User: How does a small helical binder grip a site that mixes greasy side chains with lysines and glutamines?

The target is the ribosome association toxin RatA from Gammaproteobacteria: MSSINRSALVPYAAEQMYDLVNDIEAYPEFLPWCTAATVLARDPHAIRATLCLAKGALQQSFTTRNTLQAGRRIDMRLEAGPFQYLNGTWLFHPIGTQGCEVSLHLHFELAKGILGLAFGQVFKQLANSLVDAFCRRAEERYGTRRQC

The starting binder, an 87-residue miniprotein, is: SEQEEAEKLIRKFFKLYEEIKPGQEMEMAKLMDKVEEKLLKLIKKGSKDAKIVLKVVEMFEEEFFKMQGPEAERFWKEKREKKKKLQ

A model of the two together, with the target as the first chain:
């Protein structure tokens, strides 16, 4: 599987969900297998960040350069890590005044070899759970709301 | 080759692992038994890759049973301990 496409309708504003996703240093608090997240550089238009994923003795990190459209879009491109390539897009589409559609689109090819395949499985499990994990985090941070 | 076969086994393991849902402990155990049997044959032939693959699939098995709850985790630990004694 070389792509992941997930979306959810949530009763939180696009800006709220964007802020959660863009708060990369908080990822180890709630994302499965994410043990560290370091912001290497930040300005209004871009973030460079390294995530460390671990499962048992299997530990790997990767670095992305994220291009920001505040409150609406985050584009992710691989700078370093055990992938042949990784490209992703977060979209935050307003629905009314208090909701949005949060979407994630990832396209990637894993590194070759047994350790590349093993890391790739951890990454796929994380990536498939990301939208749901951020929805649960939003409930923790903004309160539970009725989904319409 | 033995190296290609170990890589083929881990690819097949992950494909089937992705299809296993919460509560399917028997399906997970069956998958692991089948994969271990093939990996142990390769290990006996000297495959270093098969040793790595075995450690990896055991880590995913352990996590699966941990997520099912304390009873399932205890069952898994007892199964592992029993298998270790029969070595």
């Amino acid at each position: 599987m070389s792509s992941i496409n997930r979306s959810a309708l949530v009763p939180y504003a696009a800006e709220q969900m964007y802020d959660l996703v863009n708060d990369i240093e908080a990822y180890p608090e709630f994302l499965p297998w994410c043990t560290a997240a370091t912001v290497l550089a930040r300005d209004p238009h871009a973030i460079r960040a390294t995530l460390c994923l671990a499962k048992g003795a299997l530990q790997q990190s990767f670095t992305t350069r994220n291009t920001l459209q505040a409150g609406r879009r985050i584009d992710m491109r691989l700078e370093a890590g055990p992938f042949q390539y990784l490209n992703g897009t977060w979209l935050f589409h307003p629905i009314g005044t208090q909701g949005c559609e949060v979407s994630l689109h990832l396209h990637f090819e894993l590194a070759k070899g047994i350790l590349g395949l093993a890391f790739g499985q951890v990454f796929k499990q994380l990536a498939n759970s990301l939208v749901d994990a951020f929805c649960r985090r939003a409930e923790e941070r903004y309160g539970t709301r009725r989904q319409c | 080759s033995e190296q290609e076969e170990a890589e083929k086994l881990i690819r097949k393991f992950f494909k089937l692992y992705e299809e296993i849902k919460p509560g399917q402990e028997m399906e997970m155990a069956k998958l692991m038994d089948k994969v271990e049997e093939k990996l142990l044959k390769l290990i006996k032939k000297g495959s270093k890759d098969a040793k790595i693959v075995l450690k990896v699939v055991e880590m995913f098995e352990e996590e699966f049973f941990k997520m099912q709850g304390p009873e399932a985790e205890r069952f898994w630990k007892e199964k592992r301990e029993k298998k270790k004694k029969l070595q």

Model: It has to cover nonpolar surface without stranding polar groups. Initially, binder helices 1 and 3 meet target I114, L117, A118 and Q121, and helix 3 also reaches the target's K55 to L58 stretch. All structures here are computer models, and all outcomes are predictions from them, not measurements. Each step mutates the reference, the best binder so far.

User: Would F60V with E78A make the binder better?

Model: Probably, yes, so both enter the reference. In helix 3, F60 lies against target K55 and Q121, whereas valine only grazes Q121. Position 78, in helix 4, has no lasting contact either way. Binder E7 gains a hydrogen bond to the target's G113 backbone and binder I10 meets target I114, while binder E18 leaves target Q121. The binder may settle differently, but neither mutation can be credited alone.

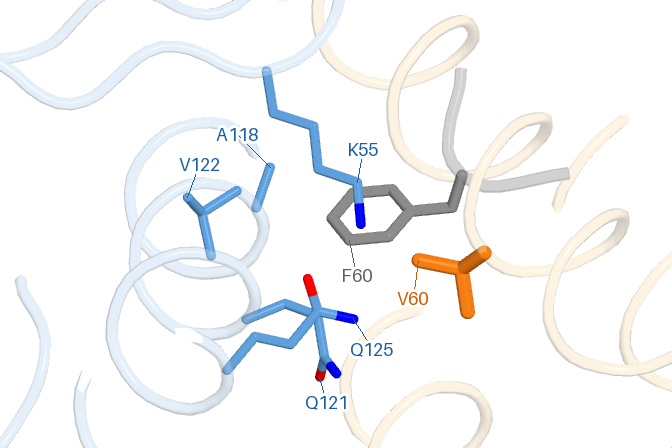
F60V beside target K55, Q121 and Q125, with the old side chain gray, the new one orange and target residues blue. Throughout, dashed lines are the polar contacts of just the one model drawn; the text goes by what most predictions agree on, which may be fewer bonds.

User: Which way do E18Y and D49T shift affinity?

Model: Downward, and likely by a lot. In the reference, E18 in helix 1 forms a salt bridge with target K124, and D49 in helix 3 rests on target I114 and L115. The variant has no reliable modelled placement. Tyrosine cannot supply the negative charge, which may contribute.

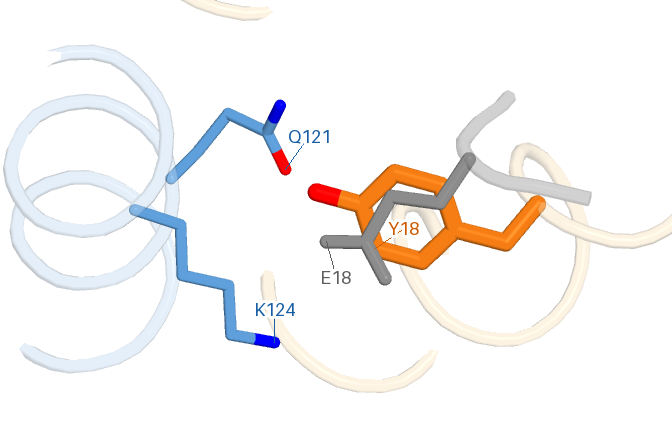
E18Y near target Q121 and K124, overlaid on the reference pose.

User: Are E37K and D49E together beneficial, detrimental or neutral?

Model: Neutral in the prediction, so the reference stays. Position 37, in helix 2, makes no persistent target contact with either charge. E49 meets target I114 and L115 as aspartate does, suggesting room for a longer acid, although binder K55 slips off target A57.

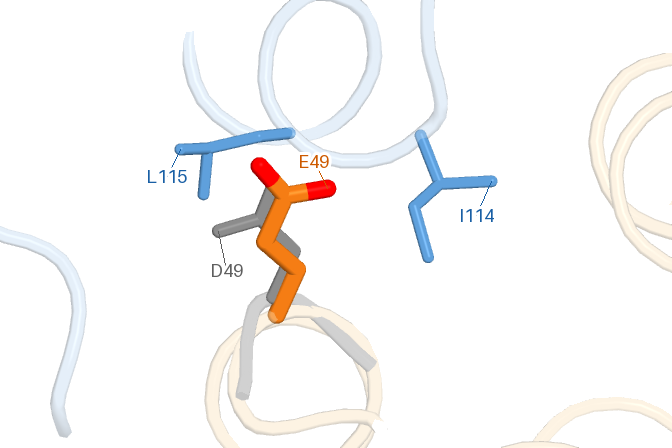
D49E beside target I114 and L115.

User: Is the A6K, V56R variant an improvement or a regression?

Model: A large predicted regression, with no dependable bound arrangement. A6 in helix 1 only brushes target I114, while V56 in helix 3 nestles against target L58 and A118. A long, charged arginine plausibly fits that nonpolar spot badly, though the lysine may share the blame.

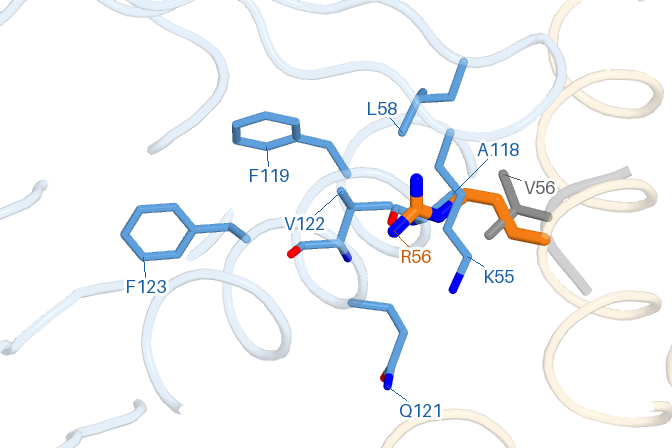
V56R among target L58, A118 and V122, overlaid on the reference pose.

User: Would I52S with K55V help?

Model: Probably not; it looks worse. In helix 3, I52 bridges target A57, L58 and L115. Serine keeps the first two and hydrogen-bonds to the A57 backbone, but loses L115. Binder position 55 shifts from target A57 to target K55, and binder E63 loses its salt bridge to that lysine. The new hydrogen bond apparently cannot repay these losses.

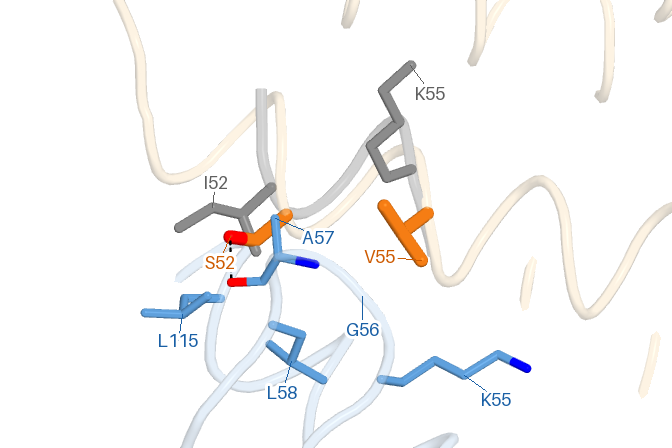
I52S and K55V beside target K55, A57, L58 and L115.

User: Predict how I10L and W76G move affinity.

Model: It likely drops steeply, and the model finds no convincing complex. I10 in helix 1 sits against target I114 and L117, where leucine's different branching might fit poorly. W76 has no stable target contact, but replacing tryptophan with flexible glycine could destabilize helix 4.

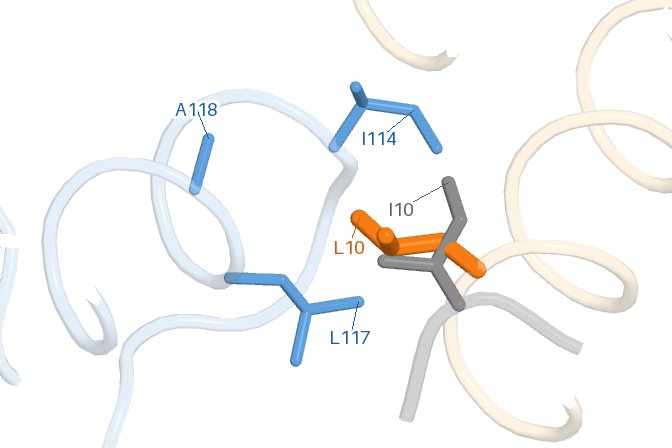
I10L beside target I114, L117 and A118.

User: Choose a label for R11D, L39Q, D49E and I52V together.

Model: Strongly detrimental, as predicted, with no trustworthy placement. In the reference, R11 in helix 1 lies on target L117, and L39 in helix 2 skims target I114. D49E was tolerated earlier, so suspicion falls on the others: a shorter, oppositely charged residue at 11, a polar one at 39, and less nonpolar bulk at 52.

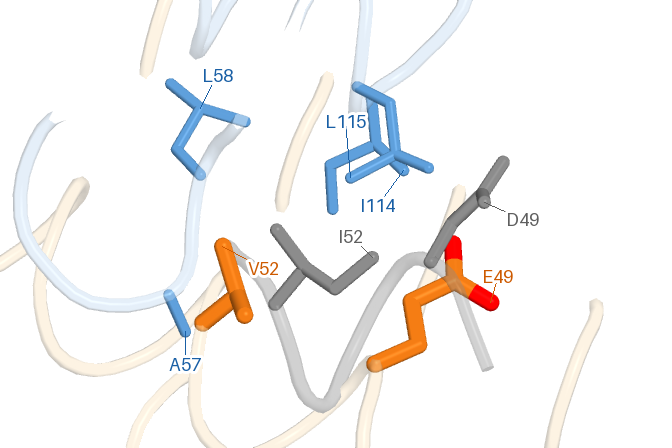
I52V and D49E near target A57, L58, I114 and L115.

User: Do E7S and I52L improve on the reference or fall behind it?

Model: They fall far behind in the prediction. E7 in helix 1 hydrogen-bonds to the target's G113 backbone and lies along target L117; the shorter serine hardly reaches either. L52 keeps target L115 but loses A57 and L58. Reach at 7 and shape at 52 may both matter.

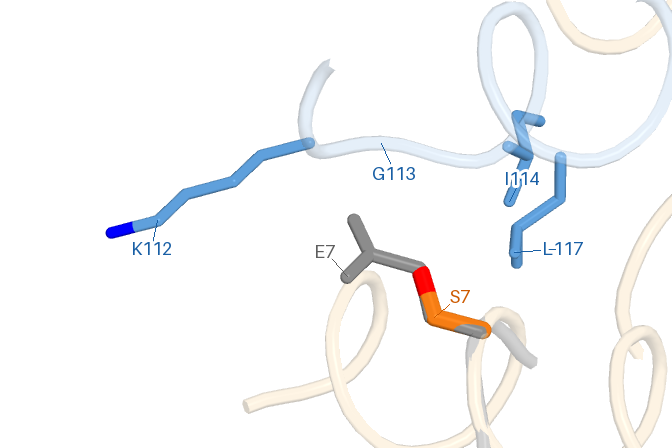
E7S near target G113, I114 and L117.

User: Would Y17F with E18V make a better binder?

Model: Probably not; it looks worse. At 17, in helix 1, either ring makes only glancing contact with target Q121 and Q125. Valine at 18 gives up the salt bridge to target K124. That loss is the likelier cause, and it fits the earlier E18Y result.

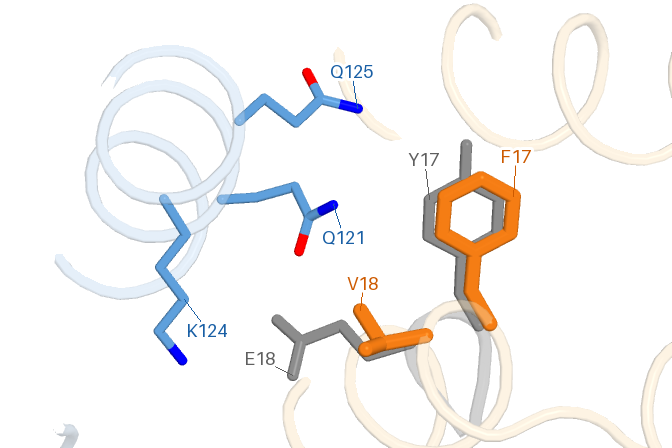
Y17F and E18V near target Q121, K124 and Q125.

User: In which direction do I10R and R11L push affinity?

Model: Likely far downward, with no credible modelled complex. I10R puts a charge where isoleucine covers target I114 and L117, which is probably costly. Leucine at 11 could in principle suit target L117, but its own effect is hidden.

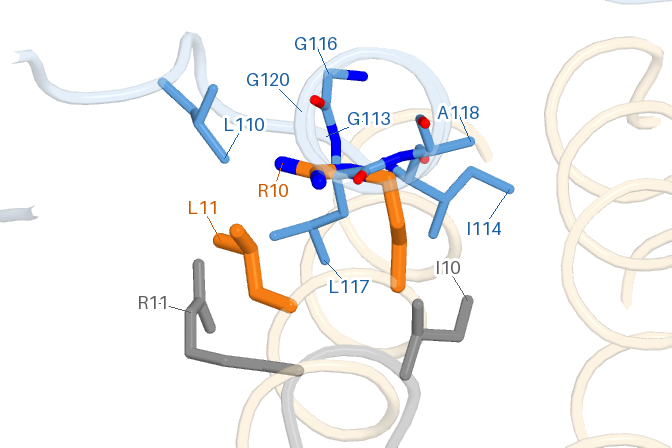
I10R and R11L near target I114 and L117, overlaid on the reference pose.

User: How would you label Q3R with A50L?

Model: Predicted to be very detrimental. Position 3, in helix 1, stays at the fringe of target I114. L50 in helix 3 presses on I114, which alanine only brushes, but binder D49 loses target I114 and L115, and binder I10 loses target L117. The added bulk may pry its neighbours away.

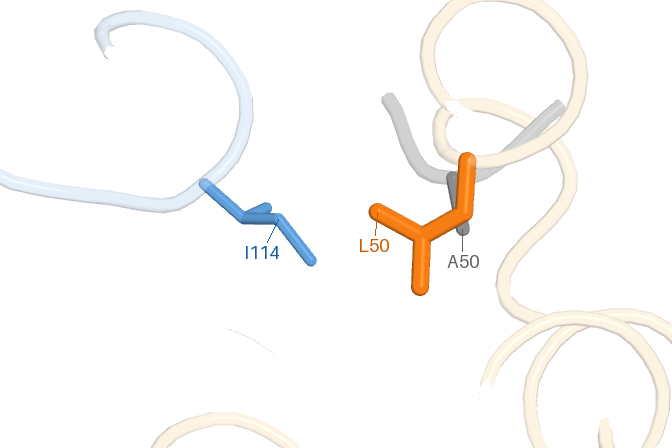
A50L beside target I114.

User: Is R11Y with E63M an advance or a setback?

Model: A predicted setback. Tyrosine at 11 rests on target L117, as arginine does. E63 in helix 3 has a salt bridge to target K55 and a hydrogen bond to target Q125, and methionine retains neither. That is the more visible loss.

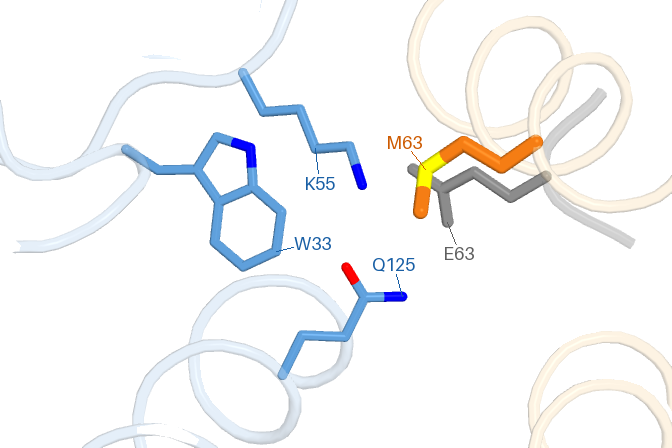
E63M near target W33, K55 and Q125.

User: Would L39I, K55E, M59I and E63N together improve binding?

Model: Probably, yes, and all four are carried forward. Binder E55 still lies on target A57 and adds a hydrogen bond to its backbone; it also removes a positive charge near target K55. I59 keeps methionine's contact with that lysine but not with target G56, and I39 has no lasting contact. N63 forfeits glutamate's polar links, and binder E7 loses its hydrogen bond, so the contacts explain the gain only partly.

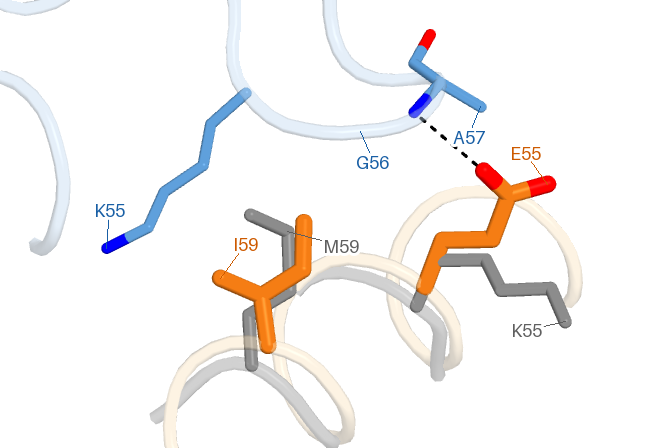
M59I and K55E beside target K55, G56 and A57.

User: Where do V60F and N63E take affinity?

Model: Likely upward, making this the reference. Both restore starting residues. Where valine meets only target Q121, F60 spreads across target K55, Q121, V122 and Q125. E63 regains its links to target K55 and Q125. Binder E7, Y17 and E18 also gain hydrogen bonds to target G113, Q125 and Q121, respectively, though some nonpolar contacts fade. Evidently the earlier gains need not have come from V60 or N63.

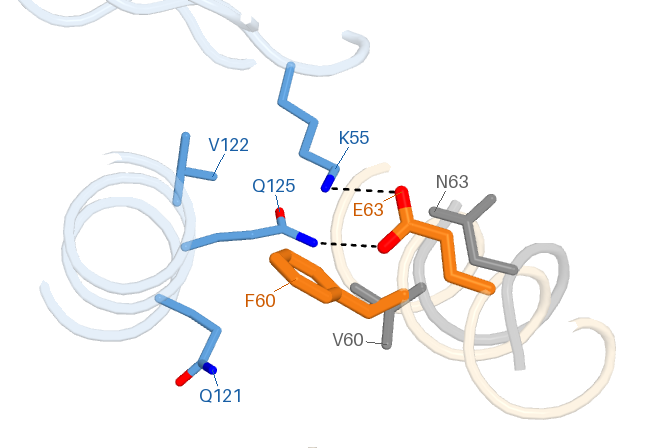
V60F and N63E beside target K55, Q121, V122 and Q125.

User: Are D49I and E63L beneficial, detrimental or neutral?

Model: Detrimental, by a wide predicted margin. I49 adds target I114 to aspartate's contact with L115, but binder I52 and V53 lose L115. L63 abandons target K55 and Q125, and binder Y17 loses its hydrogen bond to Q125. Greasier side chains seem a poor trade for that network.

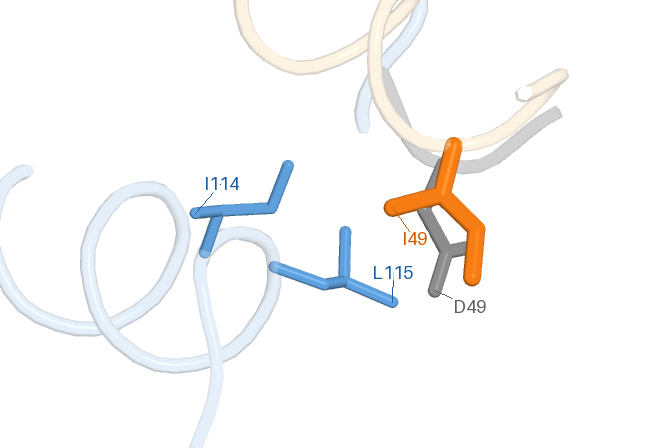
D49I, from the variant with E63L, beside target I114 and L115.

User: Is D49I with E63K an improvement or a regression?

Model: A predicted regression. I49 again meets target I114 and L115, while binder I52 loses L115. K63 only grazes target Q125 and cannot form a salt bridge with target K55. The drop is smaller than with L63, perhaps because lysine tolerates a polar, exposed spot better. The effect of D49I alone remains unknown.

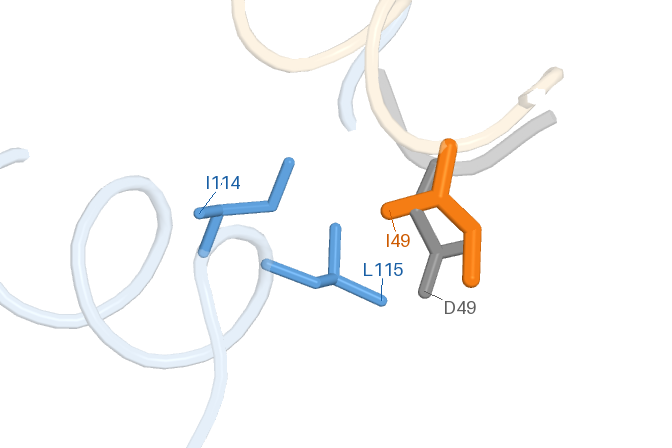
D49I, from the variant with E63K, beside target I114 and L115.

User: Which design comes out best?

Model: The one from the V60F, N63E step, predicted to bind far better than the start, with a confidently modelled interface. Its net mutations are L39I, K55E, M59I and E78A.

Its sequence is: SEQEEAEKLIRKFFKLYEEIKPGQEMEMAKLMDKVEEKILKLIKKGSKDAKIVLEVVEIFEEEFFKMQGPEAERFWKAKREKKKKLQ

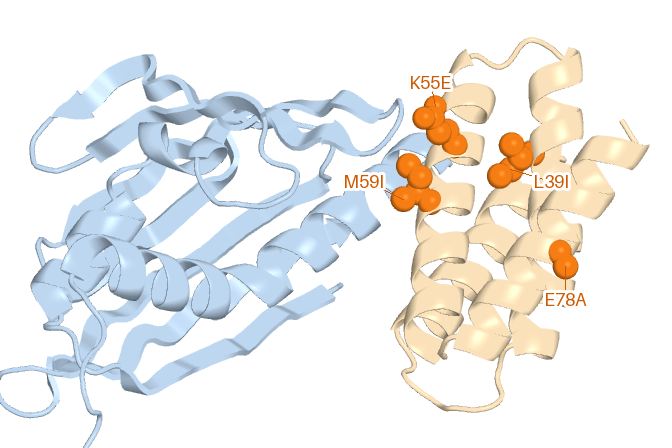
The final complex, with the target pale blue, the binder pale orange and side chains that differ from the start as orange spheres.

User: What does this target want from a binder?

Model: The predictions favor a closely fitted nonpolar centre with polar partners around it, though mutations always came in groups, so individual roles are inferred. Binder I10, F14, V53 and V56 cover the target's I114 to A118 stretch, and binder I52 bridges target A57, L58 and L115. The long R11 side chain lies on target L117, and binder I59 and aromatic F60 flank target K55.

At the rim, they favor binder glutamates: E7 for the target's G113 backbone, E18 for target Q121 and K124, E55 beside target A57, and E63 for target K55 and Q125. Binder Y17 also hydrogen-bonds to Q125, and position 49 appears to accept either acid.

They disfavor charges at binder positions 10 and 56, reshaping 52, extra bulk at 50, glycine at 76, and trading the acids at 18 or 63 for greasy side chains.